The binder covers a mostly helical surface of its target, a TipAS antibiotic-recognition domain-containing protein from Campylobacterales. Phenylalanine, tryptophan and methionine side chains lie here among polar and charged neighbours. The binder, a 69-residue miniprotein, meets them mainly with its second helix.

Target sequence: MKTNEYIDSCKIALKKEQEKSLLETNNWSHVNKEEVHKNWNLLYAKIAEELDTLNPLDTKAQDFISEHYKIVSVFYKPSKEAYIGMSLFYKEDEGMKTFHKSFHIKMLDFLEEAISIYAYKNL

Starting binder: GMTKEELIQKVKDLLEKYGDDFILYSVAAVLALAALDEFMEDNEDEEEKKEAKKEVKKLLREAFEKIQQ

The predicted pose of the binder on its target:
């Protein structure tokens, strides 16, 4: 259960860590964007196939989030707060909402919960 | 504090720099929403905050729609 203060700290962490990584890497010049985009779509398609019966706490769900974290880590390795902040950003931005919902209507709620679980256990 | 006009221009500048690519669009959106949050906390005019929020979200949505084209 997230307080407003914790939500704000996650958003701040996301902003700060993203800005730092852009500065340090010349706007993510090290990233193969076509490969990352392909891997993101493949992962989301796999998640969507099982999402109707997938519990965020299950090993399979957490393995999917581990793969999501690996994709994100191509850009930079987010802290616990920044990673949770990403899941909140996906639910706030209309473009990101549309993208995620195109795979499954439950995708955003699943990612918010599963990422929170993953981040608390591993980050 | 930042004015509404300065906020809107900052969002436009972010979208010009980052907004042509699906991956980099997320950069612009994160920074624009963070700037909007700061504007909302610093401003006490509820009508101006409502207008700023609407305009920022419109700009982000239009930019994303262009990427999908």
């Amino acid at each position: 259960m997230k307080t407003n203060e914790y939500i704000d700290s996650c958003k701040i962490a996301l902003k700060k860590e993203q800005e730092k990584s852009l500065l340090e890497t010349n706007n993510w010049s090290h990233v193969n964007k076509e490969e990352v985009h392909k891997n993101w779509n493949l992962l989301y398609a796999k998640i969507a196939e099982e999402l109707d019966t997938l519990n965020p706490l299950d090993t399979k769900a957490q393995d999917f989030i581990s793969e999501h974290y690996k994709i994100v880590s191509v850009f930079y390795k987010p802290s616990k707060e920044a990673y949770i902040g990403m899941s909140l950003f996906y639910k706030e931005d209309e473009g990101m909402k549309t993208f995620h919902k195109s795979f499954h209507i439950k995708m955003l709620d699943f990612l918010e919960e599963a990422i929170s679980i993953y981040a608390y256990k591993n980050l | 504090g930042m004015t509404k006009e300065e906020l809107i221009q900052k969002v436009k500048d972010l979208l010009e720099k980052y907004g042509d690519d699906f991956i980099l669009y997320s950069v612009a959106a994160v920074l624009a929403l963070a700037a909007l949050d700061e504007f909302m906390e610093d401003n006490e005019d509820e009508e101006e905050k409502k207008e700023a929020k609407k305009e920022v979200k419109k700009l982000l949505r239009e930019a994303f729609e262009k990427i999908q084209q």

Each mutant is compared with the working design, the best so far. Every structure, gain, loss and tie described here is a computational estimate, not a measurement.

## Mutant 1: I23K

What happens when I23K puts a charge near the start of helix 2?

Result: The modelled interface deteriorates sharply. Binder Ile23 rests against target Trp28, Lys33 and Phe75, whereas the lysine mutant has no reliable placement. A positive charge probably sits poorly between aromatic rings and another lysine.

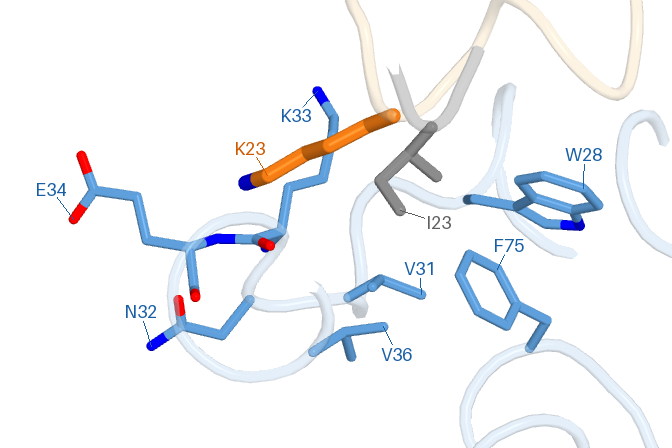
I23K laid onto the earlier pose, with the old side chain gray, the new one orange and target residues, including Trp28, Lys33 and Phe75, blue. Each close-up shows one of several predicted models, with close polar atoms joined by dashes; the text counts only contacts that most of the models share.

## Mutant 2: L60V

Does shortening a helix 3 side chain with L60V matter?

Result: The mutation is predicted to be deleterious. Leucine and valine both only graze target Asp93, so the contacts do not explain the loss.

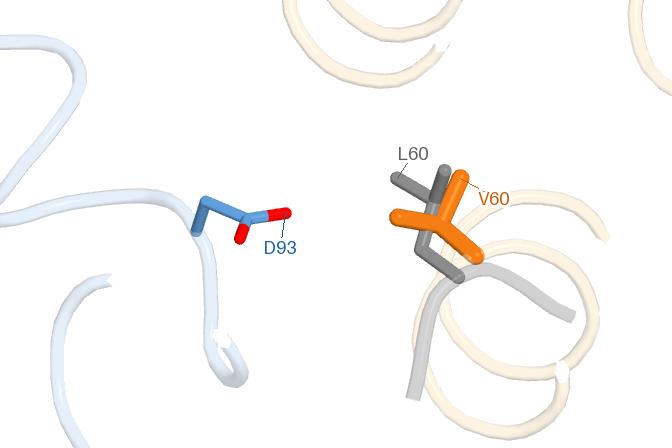
L60V beside target Asp93.

## Mutant 3: Y18R/A29P

How does Y18R/A29P, spanning helices 1 and 2, fare?

Result: The modelled interaction gets weaker. Originally, binder Tyr18 hydrogen-bonds to target Asn27 and binder Ala29 touches target Phe89. The mutant adopts a different pose, with arginine forming a salt bridge to target Glu113 and proline lying against that same residue. Proline may distort the helix, but its effect is not isolated.

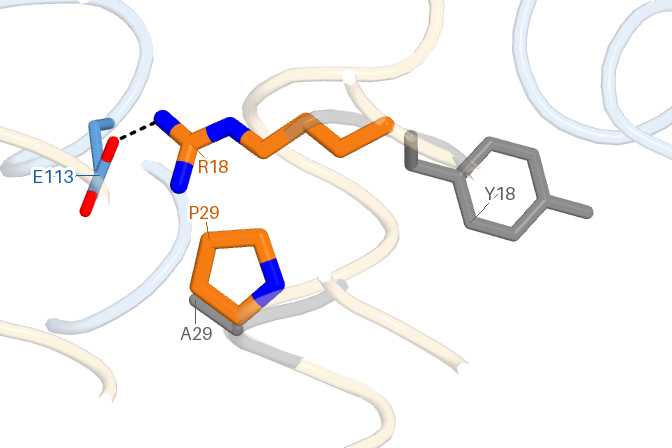
Y18R/A29P near target Glu113, with the old binder laid onto the new pose.

## Mutant 4: Y25L/S26N

What does Y25L/S26N do to neighbouring positions on helix 2?

Result: This mutant is far less likely to bind, by the model. Binder Tyr25 hydrogen-bonds to target Asp93 and leans on Met96, while binder Ser26 meets target Phe89. With both replaced, no dependable pose emerges. Losing the tyrosine's hydroxyl or crowding position 26 could each contribute.

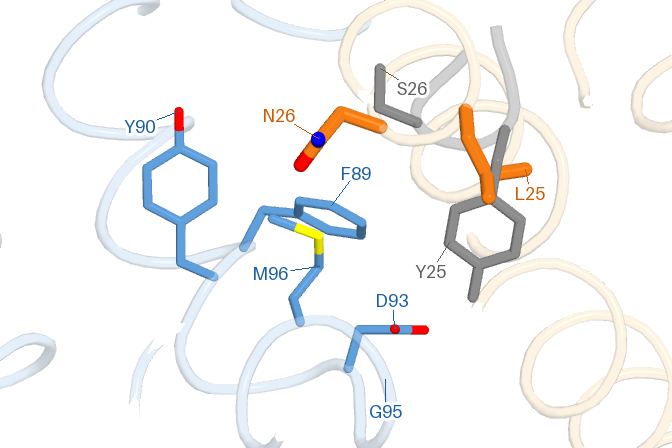
Y25L/S26N with target Phe89, Asp93 and Met96.

## Mutant 5: E38S/F64T

What comes of introducing small polar residues with E38S/F64T?

Result: The modelled interface deteriorates. Binder position 38 loses a marginal contact with target Lys15. Threonine at 64 still touches target Gly95, as phenylalanine does, but binder Leu33 parts from target Asp93. The missing ring may matter, though the mutations cannot be separated.

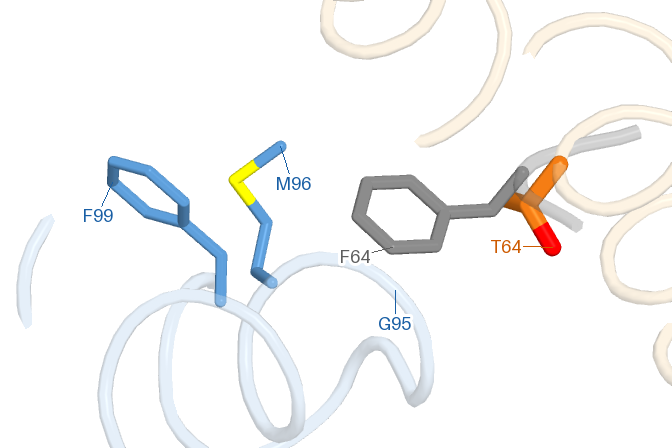
F64T beside target Gly95, Met96 and Phe99.

## Mutant 6: Y18Q/V30H

How does the interface respond to Y18Q/V30H?

Result: The pair is predicted to be deleterious. Binder His30 keeps valine's contacts with target Leu14, Gln18 and Phe89, reaches Lys15 and hydrogen-bonds to that glutamine. Binder position 18, however, loses its bond to target Asn27. That loss, or the cost of burying a polar ring, may outweigh the additions.

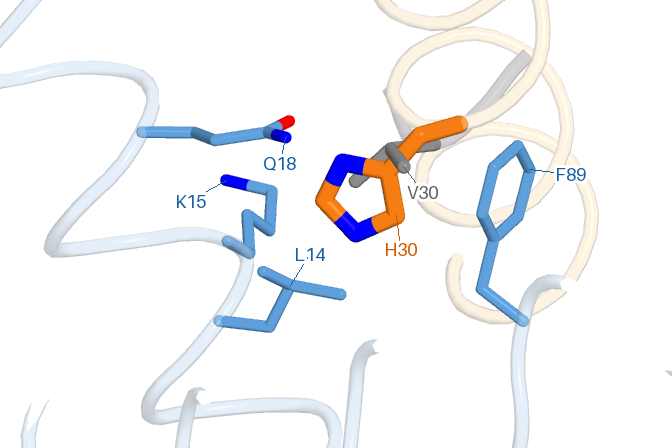
V30H among target Leu14, Lys15, Gln18 and Phe89.

## Mutant 7: F22W/L24W

What follows when F22W/L24W adds tryptophans to helix 2?

Result: The modelled interface improves, and this becomes the working design. Binder position 22 trades target His37 for Trp40 while keeping Met96 and Phe99. Binder Trp24 adds target Trp28 to leucine's contact with Lys33. Nearby, binder Ile23 shifts from target Trp28 and Lys33 to His37, which also gains a hydrogen bond from binder Asp21. Broader rings plausibly cover this aromatic patch better, although neither earns the credit alone.

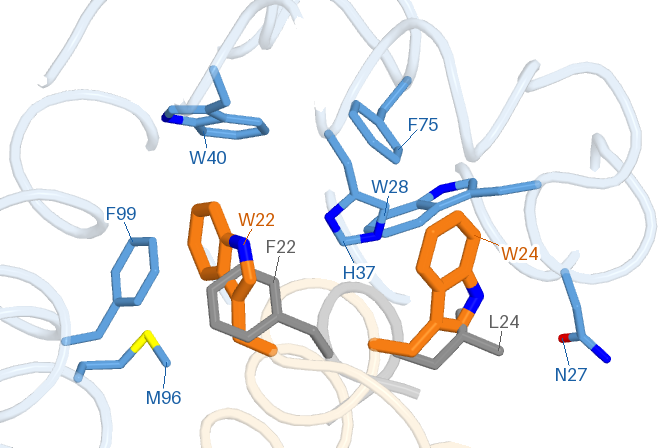
F22W/L24W with target Trp28, His37, Trp40, Met96 and Phe99.

## Mutant 8: K54E

Does reversing a charge on helix 3 with K54E change anything?

Result: The mutation is predicted to be neutral, and the working design stays. Neither side chain makes lasting contact with the target.

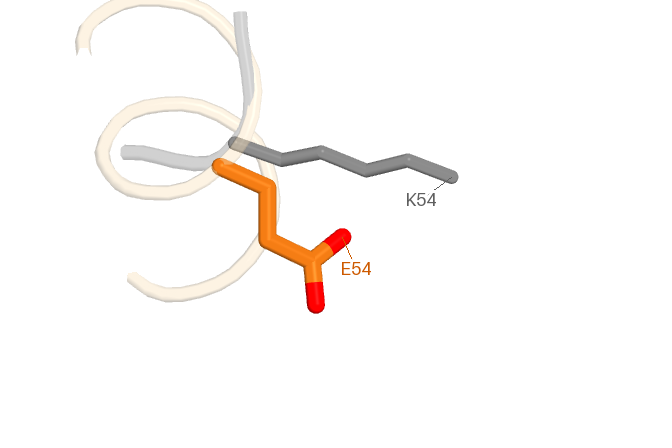
K54E, with no target residue close enough to draw.

## Mutant 9: V30T

What if V30T swaps a methyl group for a hydroxyl?

Result: The modelled interaction gets weaker. Binder Thr30 still touches target Leu14 and Phe89, but a hydrogen bond replaces its packing against Gln18. Binder Val27 meanwhile loses its backbone bond and packing with that glutamine. As with histidine earlier, a new polar contact seems a poor substitute for valine's nonpolar fit.

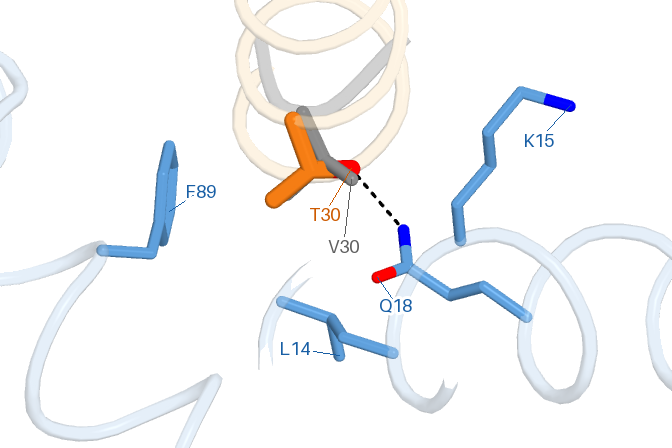
V30T among target Leu14, Gln18 and Phe89.

## Mutant 10: V27A

How does trimming a helix 2 side chain with V27A play out?

Result: The mutant is more likely to bind, by the model, and V27A is carried forward. Alanine packs less against target Gln18 here, but retains the backbone bond to it and the contact with Trp28. Binder Trp24 gains a hydrogen bond to the backbone of target Asn27, and binder Trp22 reaches target His37. A smaller, helix-friendly residue may let its neighbours settle closer.

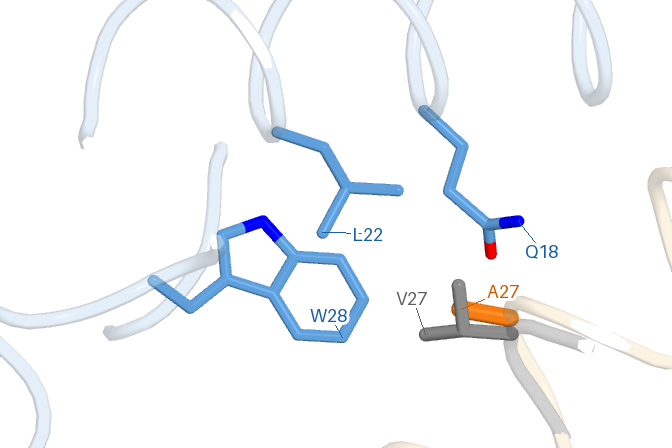
V27A beside target Gln18, Leu22 and Trp28.

## Mutant 11: W24K

What is the effect of exchanging a ring for a charge with W24K?

Result: The modelled interaction gets much weaker. Binder Trp24 lies against target Trp28, Val31, Lys33 and Phe75 and bonds to the Asn27 backbone. Lysine gives all this up and brings its positive charge close to target Lys33. Lost packing and repulsion probably compound each other.

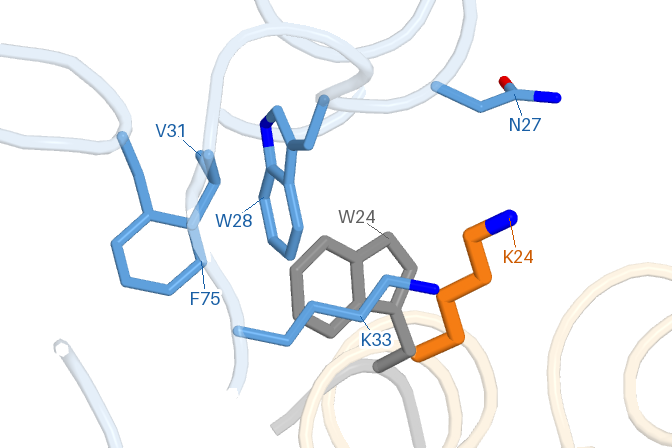
W24K with target Asn27, Trp28, Val31, Lys33 and Phe75.

## Mutant 12: W22L/K54E

Where does W22L/K54E, a smaller hydrophobe plus the earlier charge reversal, lead?

Result: The pair is predicted to be beneficial, and both mutations join the working design. Binder Leu22 keeps target Met96 and Phe99 but drops tryptophan's contacts with His37 and Trp40. Binder Leu33 gains target Asp93, and binder Phe64 exchanges target Met96 for Thr98. Since K54E makes no steady contact and is neutral in mutant 8, leucine is the likelier cause, perhaps by easing the fit of both helices.

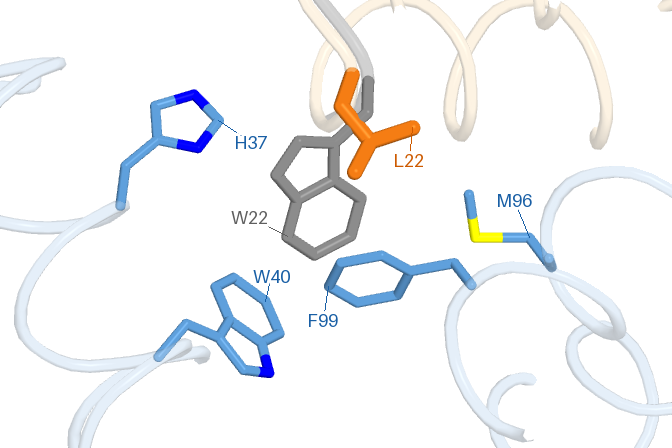
W22L among target His37, Trp40, Met96 and Phe99.

## Mutant 13: Y18K/S26V

What does the model make of Y18K/S26V?

Result: The modelled interface deteriorates. Lysine loses binder Tyr18's hold on target Leu22 and Asn27. Valine adds target Trp40 to serine's contacts with Phe89 and Met96, but binder Asp21 separates from target His37. Either the absent tyrosine or the extra bulk at 26 could be responsible.

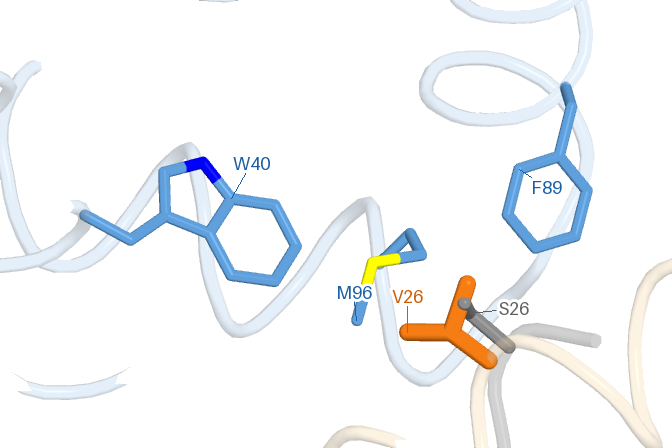
S26V beside target Trp40, Phe89 and Met96.

## Mutant 14: K57R/F64L

How do the conservative helix 3 swaps K57R/F64L perform?

Result: By the model, this mutant is less likely to bind. Binder position 57 has no stable contact either way. Binder Phe64 spans target Gly95, Thr98 and Phe99, while leucine reaches only Gly95, suggesting that the ring's reach matters.

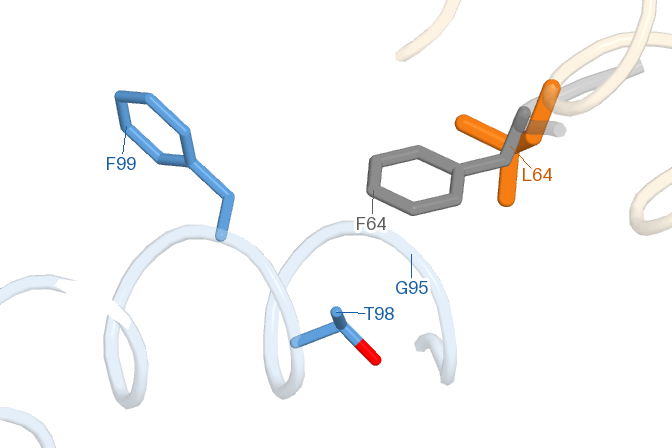
F64L with target Gly95, Thr98 and Phe99.

## Mutant 15: K17H/F64T

What happens with K17H/F64T, on helices 1 and 3?

Result: The modelled interaction gets weaker. Binder His17 packs against and hydrogen-bonds to target Asn27, which lysine only brushes, but binder Tyr18 loses its own bond there. Threonine, like leucine before it, keeps target Gly95 and loses Thr98 and Phe99. An exchanged hydrogen bond apparently cannot offset the lost packing.

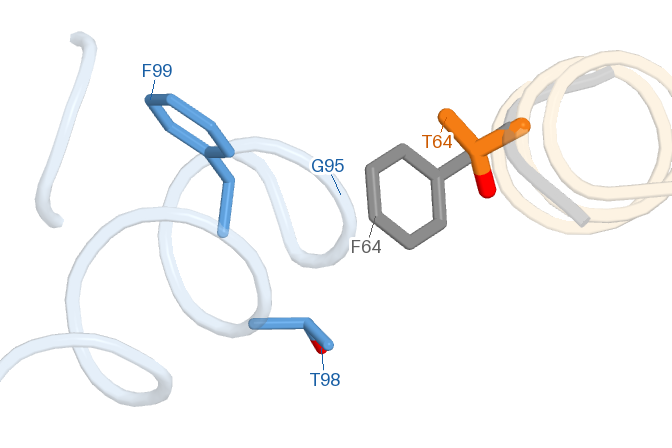
F64T with target Gly95, Thr98 and Phe99.

## Mutant 16: S26Y/A27K

What does enlarging adjacent helix 2 residues with S26Y/A27K do?

Result: The combination is predicted to be strongly deleterious. Tyrosine adds contacts with target Trp28 and Phe75, and lysine reaches target Leu22 and the Asn27 backbone. Yet binder Tyr18 loses target Leu22, and binder Asp21 leaves target His37 for a salt bridge with Lys33. The larger residues may push their neighbours out of position.

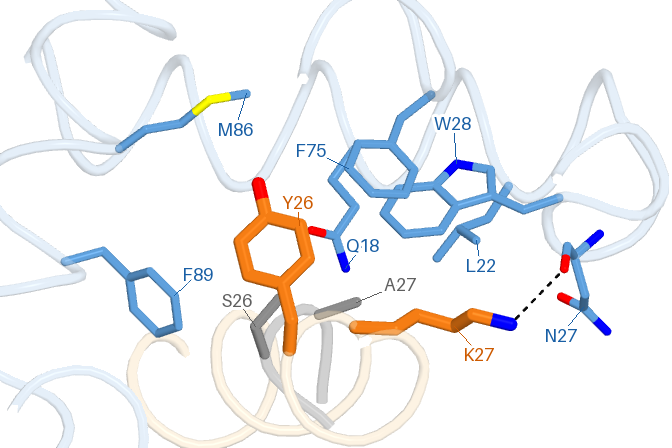
S26Y/A27K among target Leu22, Asn27, Trp28, Phe75 and Phe89.

## Mutant 17: A27G/E38W

How does A27G/E38W, shrinking one residue and enlarging another, turn out?

Result: The modelled interface deteriorates greatly. Glycine preserves the backbone bond to target Gln18 but lacks alanine's packing against Gln18 and Trp28. Binder Trp38 finds no steady partner, where glutamate skims target Lys15. Glycine may also loosen the helix, though the tryptophan could share the blame.

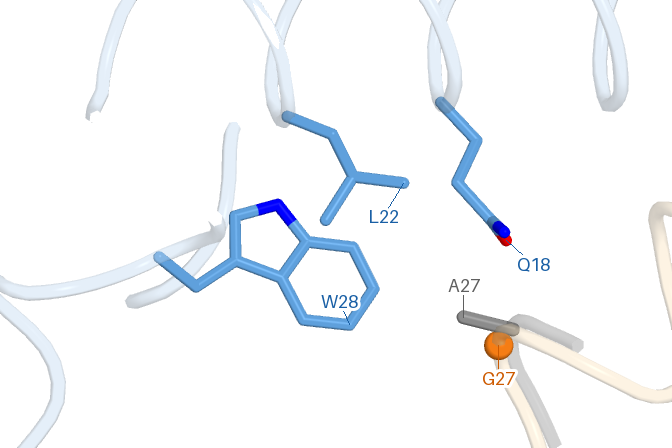
A27G beside target Gln18, Leu22 and Trp28.

## Mutant 18: L31R

What changes when L31R places a positive charge midway along helix 2?

Result: The modelled interaction is about as strong as before, so the working design stands. Arginine keeps leucine's packing against target Glu19 and adds a salt bridge, while binder Ala27 loses its backbone bond to target Gln18. These changes may cancel.

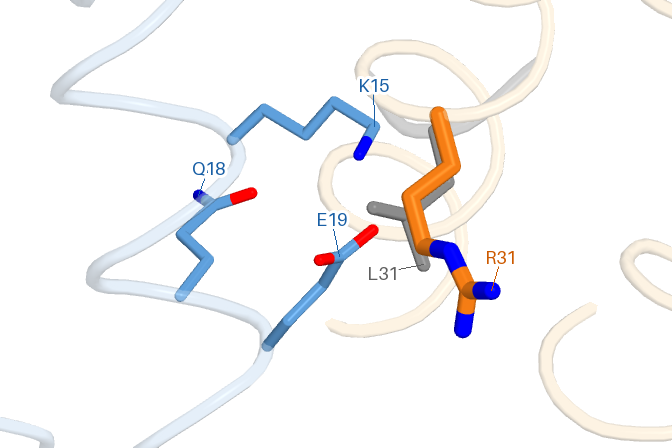
L31R near target Lys15, Gln18 and Glu19.

## What this target wants

The best design overall is mutant 12, which differs from the start by F22L/L24W/V27A/K54E and is far more likely to bind, by the model.

Final binder: GMTKEELIQKVKDLLEKYGDDLIWYSAAAVLALAALDEFMEDNEDEEEKKEAKEEVKKLLREAFEKIQQ

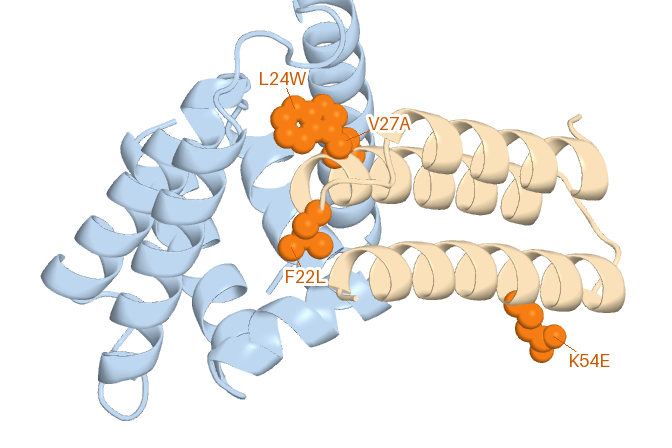
The final complex, with the target pale blue, the binder pale orange and side chains changed from the start as orange spheres.

The predictions favor a largely nonpolar face on helix 2. Binder Leu22 meets target Met96 and Phe99, binder Ile23 meets target Val36, His37, Trp40 and Phe75, and binder Trp24 spreads over the target's Trp28 loop. Further along, small residues appear to fit best, with serine at 26 and alanine at 27, followed by nonpolar valine at 30.

Around this core, the predictions favor keeping the binder's aromatics: Tyr18 bonded to target Asn27, Tyr25 bonded to target Asp93, and Phe64 across target Gly95, Thr98 and Phe99. The evidence for these and for Ser26 comes from paired mutations, so it is less certain.

They argue against lysine at binder positions 23 and 24 and polar residues at 30, and more tentatively against bulk at 26 or 27, glycine at 27 and proline at 29. Binder Leu60 is also preferred to valine, for unclear reasons. On this modelled surface, a new hydrogen bond or salt bridge tends to bring no benefit when it displaces an existing one.